# An antibody Fv against an ArnR1-like winged helix-turn-helix domain

The binder covers a patch where two helices of the target lie next to a short, charged loop. The helices offer hydrophobic side chains bordered by polar ones, while the loop offers partners for hydrogen bonds and salt bridges. The target is an ArnR1-like winged helix-turn-helix domain-containing protein from Nitrososphaerota, and the sequence may be just one domain of it.

Target sequence: MSKHQYRSEMGIISDILRVVLDCDRHGTIISSISRSANLSHYTAIEKCQKLIDFGLMKSTNDGRTRTFTITEKGIHFFQELQKFLETVQEIKIRY

Starting Fv: VH: DVQLKQSGSSLVQPSQSLSVTCTVSGFSVSEGQSHWVRQSPGKGLEWLGVIYRDGKTDYNAAFISRLSITKDNSKSQVFFKMNSLQARDTAIYYCARSPRGSKRGGPLYYWGQGTSVTVSS VL: DIQVTQTPSSLSASLGGKVTITCKTSQDIDMFLAWYQHKPGKGPRLLIHYALLPAPGIPSRFSGSGSGRDYSFSISNLEPEDIATYYCLQFYDRNTFGGGTKLEIK

Predicted complex (target, then binder):
């Protein structure tokens, strides 16, 4: 039986938002998110749609390509998420 | 550990050209973007241009006629050339890079030590 | 091109105090703004990116805020090592630095 690495849902969301934050105003496409955040294509679509539904991300379509960008609400969320994840890591280290 | 090392300081005569080499270690020049920025005495920082991962460039309009940025991925080097220097071009010239994996954006995260350039009268 | 107006051009403040620097842009830049610290003899140091987010290793006393065309940067609990010139950078379309703010601590 093989092991696989776990990543919490908050960790996955953090990775997705970080990929989108590293882009200019044009954003990035789902295949780049999938590859850079180490997600299956289906999972990347599912998580990105959830982030859009919550107003943390938005997508635009130029007729050929759907691109994803972070919203102002998403930037604020990412900031709080980083603080939370850092706190969790500190507690684990001190165990 | 990412480092940007620039070629040393220059004394340049008016109308001559400036060439600066930026050597990148810690990750490849083929990852992210390479930018050039200068700081003139008494002036602030001034963005000069960028070379993207695919080798395309974009330049500050004020410098486009005399500026050339190129790179060599195999040597992990970025090359800056500016022609027709005048006294007002006396400045410290910096190479800077976007975060790893960035295609088109991101802030300038990594900076070289600077290359002091003096244009003698 | 996107114009960036940074104010003030210089500041003087006391140790332990707080300062605020502003940048205004000629168009909406959707949070594509960064703040840098620049000391003589060193390359610029990224403090805040995407208007709000501290770069790795940046103390919480450095903070950013704003949206649209109006952005602010603050340093609280001023320390001697904060003596520097501070710049904003818009990176929405190409790149434009603000004019800089020289901070002195009295």
């Amino acid at each position: 039986m093989s092991k696989h690495q776990y990543r919490s849902e908050m960790g996955i969301i953090s990775d997705i938002l970080r990929v989108v934050l590293d882009c200019d105003r044009h954003g990035t496409i789902i295949s780049s998110i999938s590859r850079s955040a180490n997600l299956s294509h289906y999972t990347a679509i599912e998580k990105c749609q959830k982030l859009i539904d919550f107003g943390l991300m938005k997508s635009t379509n130029d007729g050929r390509t759907r691109t994803f960008t972070i919203t102002e609400k998403g930037i604020h969320f990412f900031q709080e998420l980083q603080k939370f994840l850092e706190t969790v890591q500190e507690i684990k280290i001190r165990y | 550990d990412v480092q940007l090392k620039q070629s040393g300081s220059s004394l340049v005569q008016p109308s001559q050209s400036l060439s600066v080499t930026c050597t990148v270690s810690g990750f490849s020049v083929s990852e992210g973007q390479s930018h050039w920025v200068r700081q003139s005495p008494g002036k602030g920082l001034e963005w000069l241009g960028v070379i993207y991962r695919d080798g395309k460039t974009d330049y500050n309009a004020a410098f486009i006629s005399r500026l050339s940025i190129t790179k060599d991925n195999s040597k992990s080097q970025v090359f800056f050339k500016m022609n027709s220097l005048q006294a007002r071009d006396t400045a410290i010239y910096y190479c800077a890079r976007s975060p790893r994996g960035s295609k088109r954006g991101g802030p300038l995260y990594y900076w070289g030590q600077g290359t002091s350039v003096t244009v003698s009268s | 091109d996107i114009q960036v107006t940074q104010t003030p051009s210089s500041l003087s403040a006391s140790l332990g105090g707080k300062v605020t620097i502003t940048c205004k842009t000629s168009q909406d830049i959707d949070m594509f703004l960064a703040w840098y610290q620049h000391k003589p003899g060193k390359g610029p140091r990224l403090l805040i990116h995407y208007a709000l987010l501290p770069a790795p290793g940046i103390p919480s006393r450095f903070s950013g805020s704003g949206s649209g065309r109006d952005y602010s940067f603050s340093i609280s609990n001023l320390e001697p090592e904060d003596i520097a010139t501070y710049y904003c950078l818009q990176f929405y379309d190409r790149n434009t630095f603000g004019g800089g703010t020289k901070l002195e601590i009295k």

All structures are computed, and each reported change in binding comes from a model's assessment of the predicted interface, not from measurement. Binder residues are marked heavy or light and numbered sequentially along each chain.

At the start, the light chain carries the interface. Light M31, Y50, L52 and L53 surround target I75 and reach its helical neighbours. Light F32 lies against target D24 and R25 in the loop, while light Y92 and D93 both engage R25. Each variant is built on and compared with the working design, the best one so far.

## Light L52F and light Y92R

This variant underperforms in silico by a wide margin and yields no reliable pose. In the working design, light L52 rests on target I75 and H76 and hydrogen-bonds through its backbone to Q79. Light Y92 packs against target R25 and makes a backbone hydrogen bond to it. Phenylalanine may crowd the helix, and arginine could be repelled by R25, but the two effects cannot be separated.

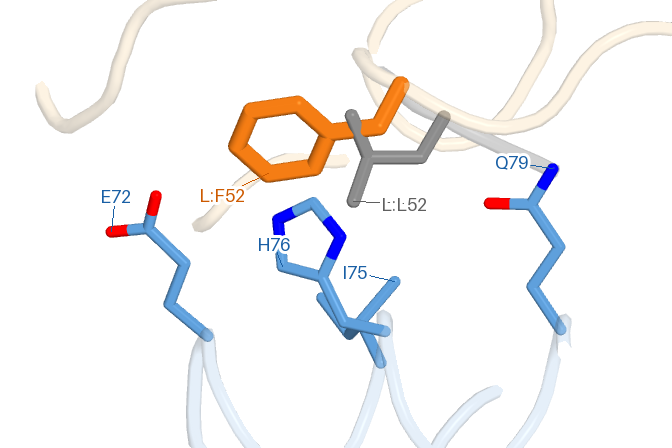
Light L52F near target E72, I75, H76 and Q79, with the old side chain gray, the new one orange and target residues blue. In every panel, a dashed line is a polar contact in that particular model; the description keeps to bonds found in a majority of the models.

## Heavy K103S and light Y92D

Predicted affinity is much lower, and the model cannot place the binder with confidence. Heavy K103 has no steady contact to lose, which points suspicion at light 92. Aspartate complements the charge of target R25 but lacks the broad ring that an arginine can lie against.

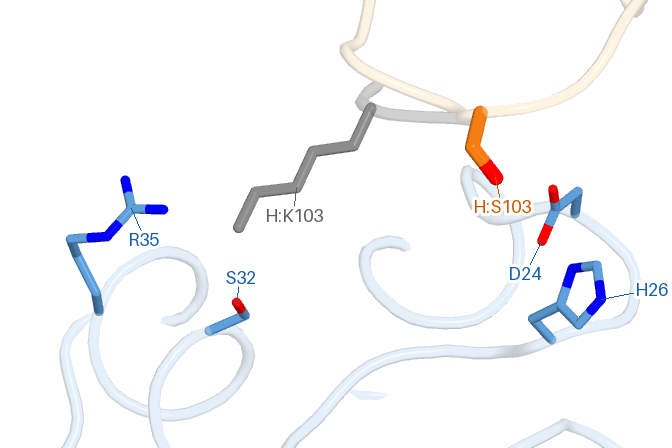
Heavy K103S, with the variant overlaid on the earlier pose, near target D24, H26, S32 and R35.

## Heavy P99N and light F32L

The pair heavily underperforms in silico, leaving the binding mode uncertain. Light F32 packs against target D24 and R25, and leucine may cover them less well. Heavy P99 makes no consistent contact, though replacing a proline could loosen CDR-H3.

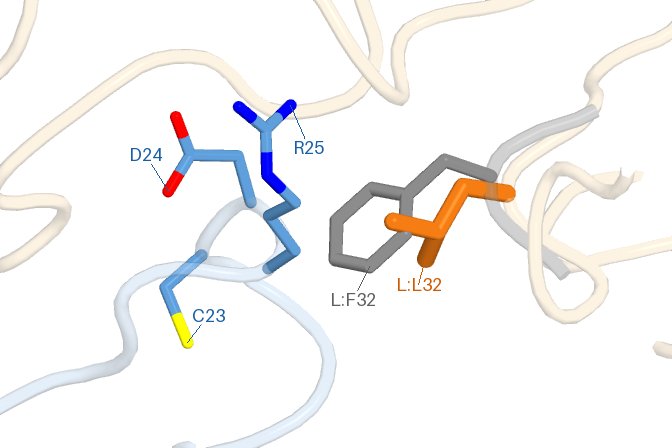
Light F32L beside target C23, D24 and R25.

## Light L52F and light Y92Q

Predicted affinity is far lower, with no dependable pose. Glutamine is neutral, so repulsion from target R25 cannot explain this result. Losing the tyrosine ring, adding bulk against target I75 and H76, or both, could account for it and for the other L52F variant.

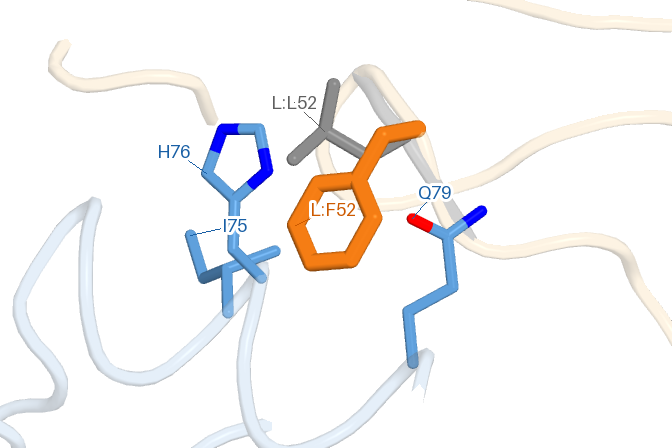
Light L52F, with the variant overlaid on the earlier pose, against target I75, H76 and Q79.

## Heavy G106D and light Y92H

This combination sharply underperforms in silico and does not settle into a clear pose. Histidine keeps a ring at light 92, but a smaller, more polar one for target R25 to rest on. Heavy G106 has no steady contact, and aspartate there may restrict the loop or sit poorly near acidic target D22.

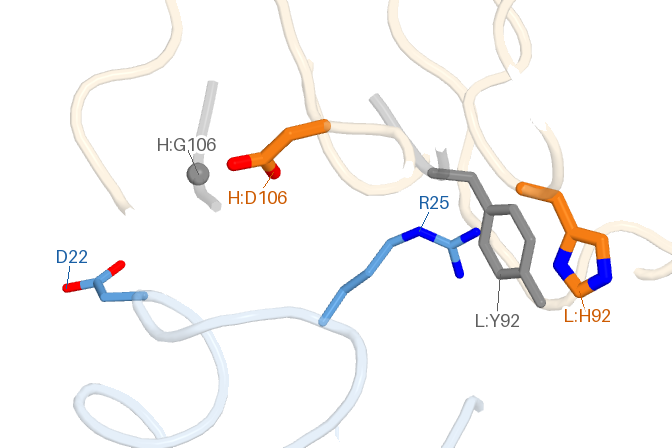
Light Y92H and heavy G106D, shown with target D22 and R25.

## Heavy S102N and light D93Y

Here predicted affinity is much lower, and no trustworthy complex emerges. Heavy S102 only grazes target D22, whereas light D93 forms a salt bridge with target R25 that tyrosine cannot make. The lost charge pair is a plausible cause, though not an isolated one.

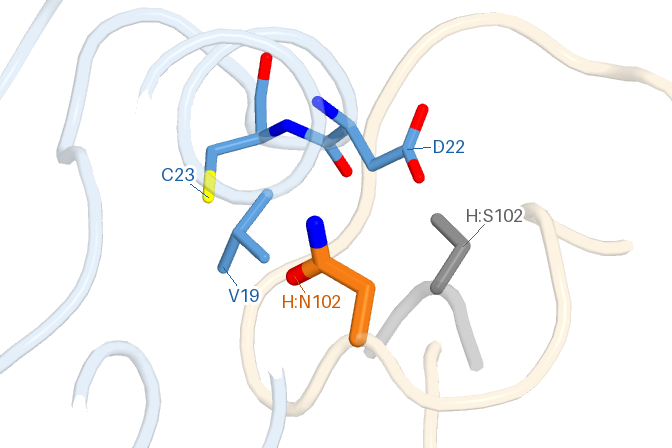
Heavy S102N near target V19, D22 and C23.

## Heavy G105Y and light L52I

The variant outperforms the working design in silico by a wide margin. Heavy G105 only brushes target D24, while Y105 hydrogen-bonds to it through the backbone and packs against target H26. Nearby, heavy K103 gains a backbone hydrogen bond to D24, and heavy P99 settles against target D22.

Light I52 keeps the leucine's contacts and adds packing on target Q79. Light D30 comes close to the like-charged target E72, a possible cost. The gain probably reflects CDR-H3 gripping the target loop, although the isoleucine may share the credit. Both mutations carry forward.

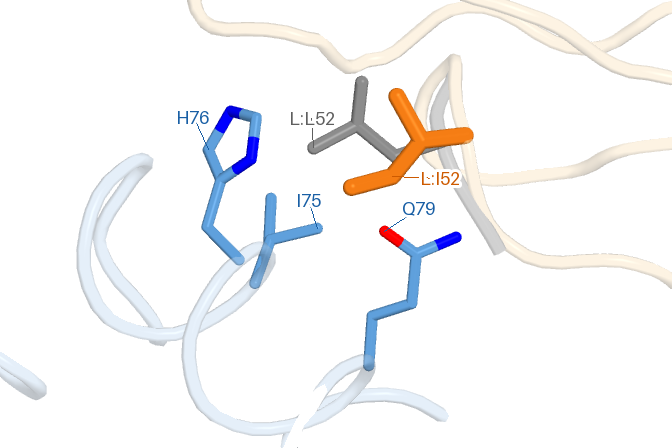
Light L52I against target I75, H76 and Q79.

## Heavy S102K and light L53Q

Predicted affinity is far lower. Light L53 packs against target L21, I75, F78 and Q79, but glutamine retains only F78, suggesting that a polar amide suits this largely hydrophobic site poorly. Heavy 102 makes only glancing contacts before and after. CDR-H3 also rearranges, gaining some contacts but losing the backbone hydrogen bonds from heavy K103 and Y105 to target D24.

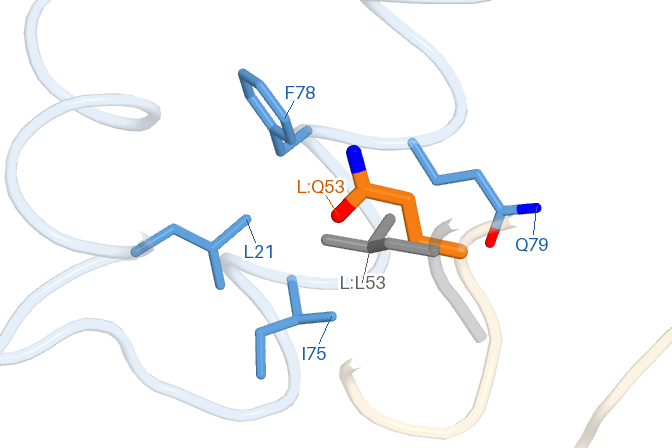
Light L53Q among target L21, I75, F78 and Q79.

## Light F32N and light Y92L

These mutations badly underperform in silico, and the pose becomes unreliable. They remove both aromatic rings that pack against target R25, one of which also covers D24. Neither a small amide nor a branched aliphatic side chain is likely to reproduce those flat surfaces.

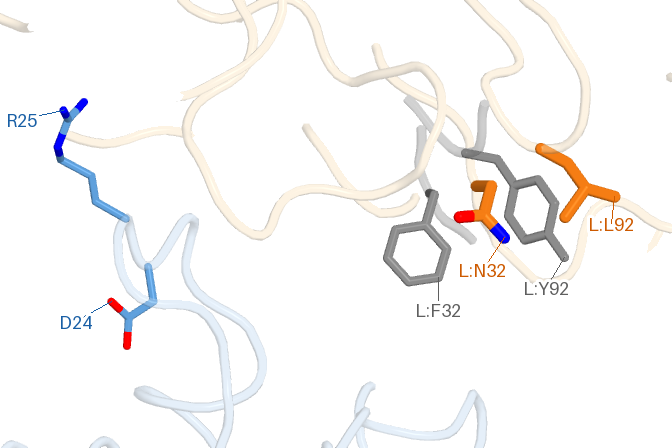
Light Y92L and F32N around target D24 and R25.

## Heavy K103D and light D30N

Predicted affinity is lower. Heavy K103 has a backbone hydrogen bond to target D24 and packs against H26, and aspartate trades both for a hydrogen bond to target T28. Heavy R104 also loses its bond to D24, and heavy Y105 shifts its packing from H26 to D24. Light N30 removes the like-charge pairing with target E72 but makes little contact. Any relief there seems outweighed by the disturbed grip on the loop.

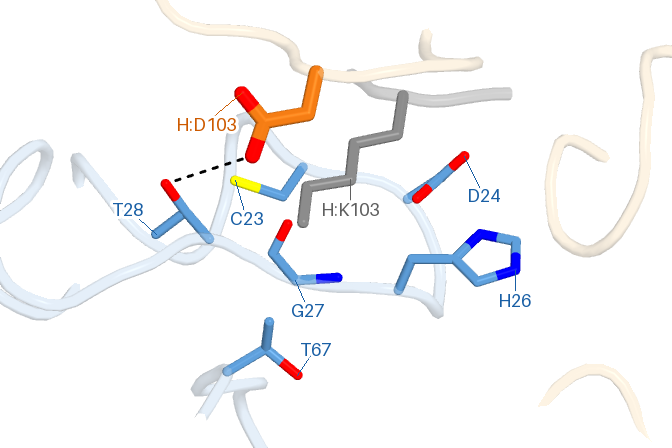
Heavy K103D near target C23, D24, H26, G27, T28 and T67.

## Light D30E and light F32Y

Together these outperform the working design in silico. Light Y32 packs against target D24 and R25 as phenylalanine does, preserving the ring and adding a hydroxyl. Light E30 no longer sits close against the charge of target E72, only brushing it and K58, although light D28 now approaches E72 instead. The longer acid may be better placed, but the contacts do not clearly explain the gain. Both mutations are kept.

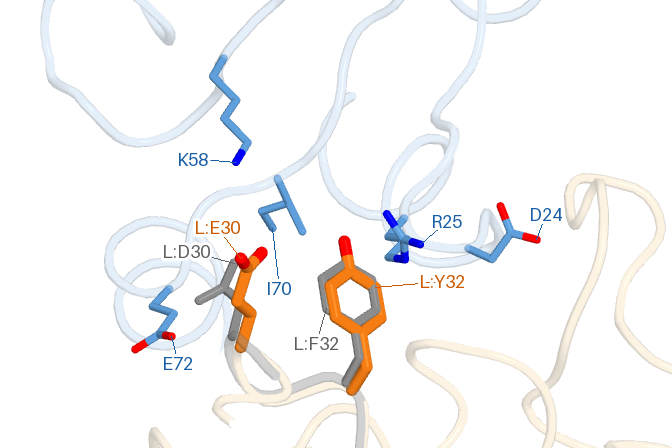
Light F32Y and D30E with target D24, R25, K58, I70 and E72.

## Heavy Q33N and heavy P107V

Predicted affinity is higher. Neither position contacts the target steadily before or after, so direct contacts offer no explanation. An indirect effect on the shape of CDR-H3 is possible. The working design takes on both mutations.

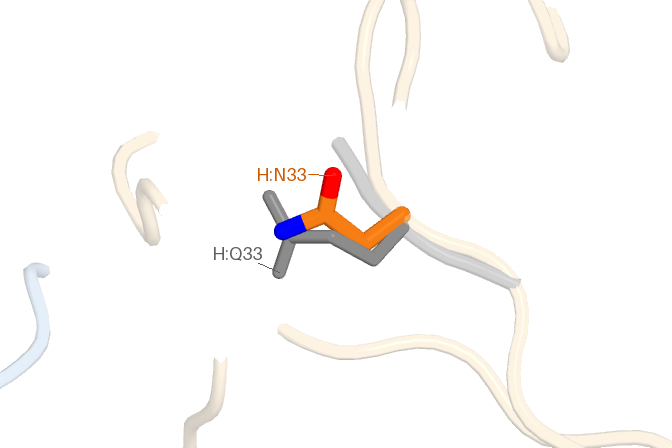
Heavy Q33N, with no target residue near enough to be drawn.

## Light L53F and light Y92Q

This variant underperforms in silico by a large margin. Light F53 reaches the same four target residues as leucine, while light Q92 loses the backbone hydrogen bond and hardly meets target R25. Light Y32 gains a hydrogen bond to the backbone of target I70, but packing on target D22, H26 and H76 is lost from heavy P99, heavy K103 and light I52, respectively. The weakened hold on R25 is a likely cause, though the bulkier F53 could also displace the binder.

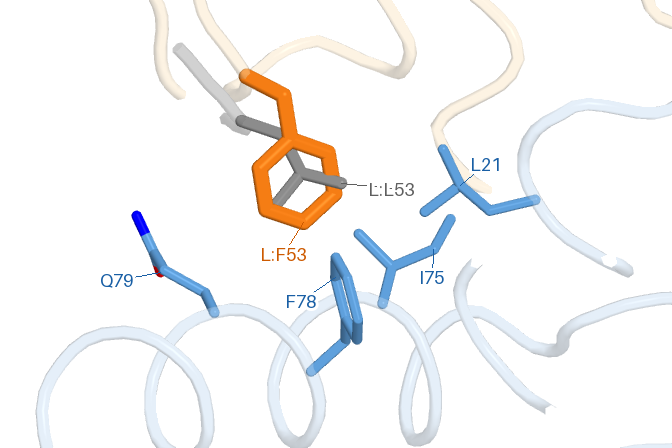
Light L53F among target L21, I75, F78 and Q79.

## Heavy G101S and light Y92G

Predicted affinity ends up much lower. Heavy S101 turns a glancing contact into a hydrogen bond with target D22, while light G92 is left with almost no hold on target R25. Light D28 and E30 pick up R25 through a backbone hydrogen bond and a salt bridge, but heavy K103 and R104 lose their bonds to target D24. The new polar contacts apparently do not make up for these losses.

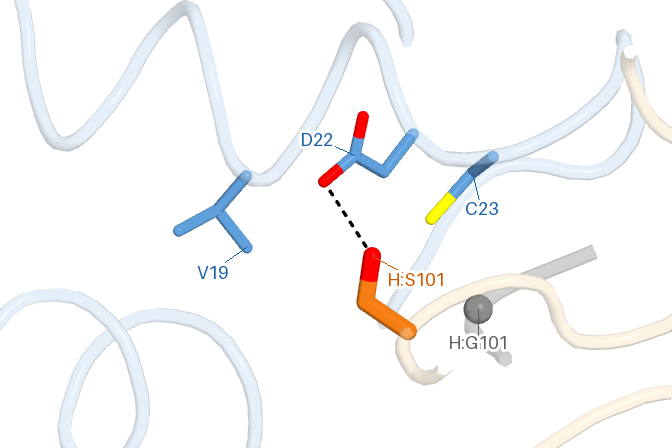
Heavy G101S beside target V19, D22 and C23.

## Heavy R104N and light Y92F

The pair underperforms in silico. Light F92 keeps both the packing and the backbone hydrogen bond to target R25, so the hydroxyl appears unnecessary for those contacts. Heavy R104 bonds to target D24 through its backbone and packs against H26, whereas N104 bonds to the backbone of target L21 and packs against D22. Heavy S102 and K103 also bond to D22, and K103 lets go of D24 and H26. This shift along the loop is the likelier cause of the decline.

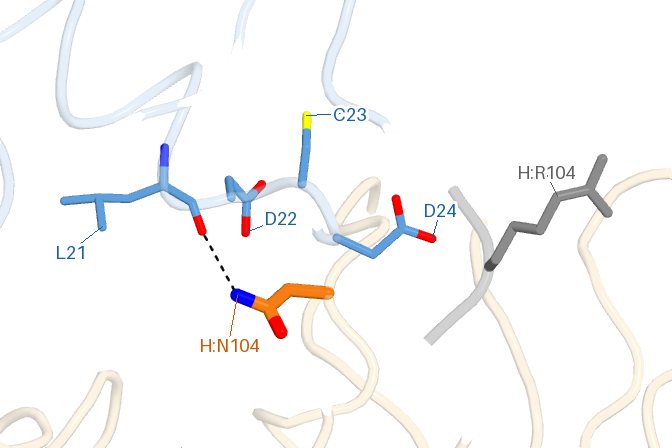
Heavy R104N, with the old binder overlaid on the new pose, near target L21, D22, C23 and D24.

## The final design and what the target favors

The best design carries heavy Q33N, G105Y and P107V with light D30E, F32Y and L52I. Its predicted affinity is far higher than that of the start, and its interface is confidently modelled.

Final Fv: VH: DVQLKQSGSSLVQPSQSLSVTCTVSGFSVSEGNSHWVRQSPGKGLEWLGVIYRDGKTDYNAAFISRLSITKDNSKSQVFFKMNSLQARDTAIYYCARSPRGSKRYGVLYYWGQGTSVTVSS VL: DIQVTQTPSSLSASLGGKVTITCKTSQDIEMYLAWYQHKPGKGPRLLIHYAILPAPGIPSRFSGSGSGRDYSFSISNLEPEDIATYYCLQFYDRNTFGGGTKLEIK

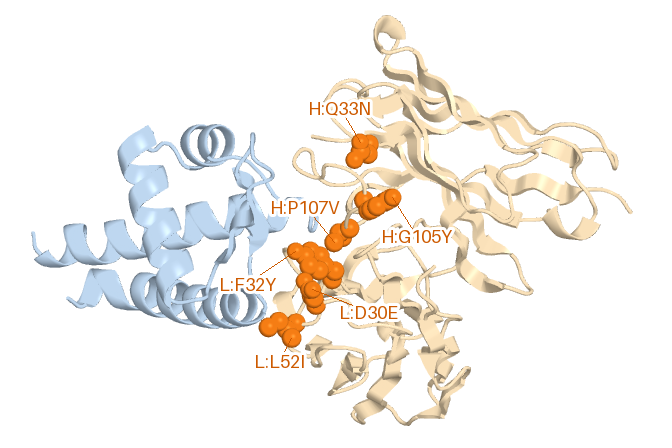
The whole final complex, with the target pale blue, the binder pale orange and the side chains that differ from the start as orange spheres.

On the helices, the predictions favor hydrophobic packing around target L21, I75 and F78, supplied by light M31, Y50, I52 and L53. Light Y50 also hydrogen-bonds to the backbone of target L21 and C23. Branched aliphatic side chains are favored at light 52 and 53, where variants with phenylalanine, or glutamine at 53, fare poorly. At the edge, light E30 forms a salt bridge with target K58, while light D28 beside target E72 remains a possible liability.

At target R25, the predictions favor large aromatic rings at light 32 and 92. Every variant that replaces light Y92 scores lower, and phenylalanine accompanies the mildest loss. Replacing light D93 also calls for caution, although its salt bridge is absent from the final model.

On the rest of the loop, the favored arrangement has heavy K103, R104 and Y105 bonding through their backbones to target D24 and packing against H26, with heavy P99 and S102 at target D22. Because all mutations come in pairs, these single-position preferences are inferences. The predictions argue against stripping the rings from R25, shortening the basic side chains of CDR-H3, or trading its hold on D24 and H26 for hydrogen bonds elsewhere.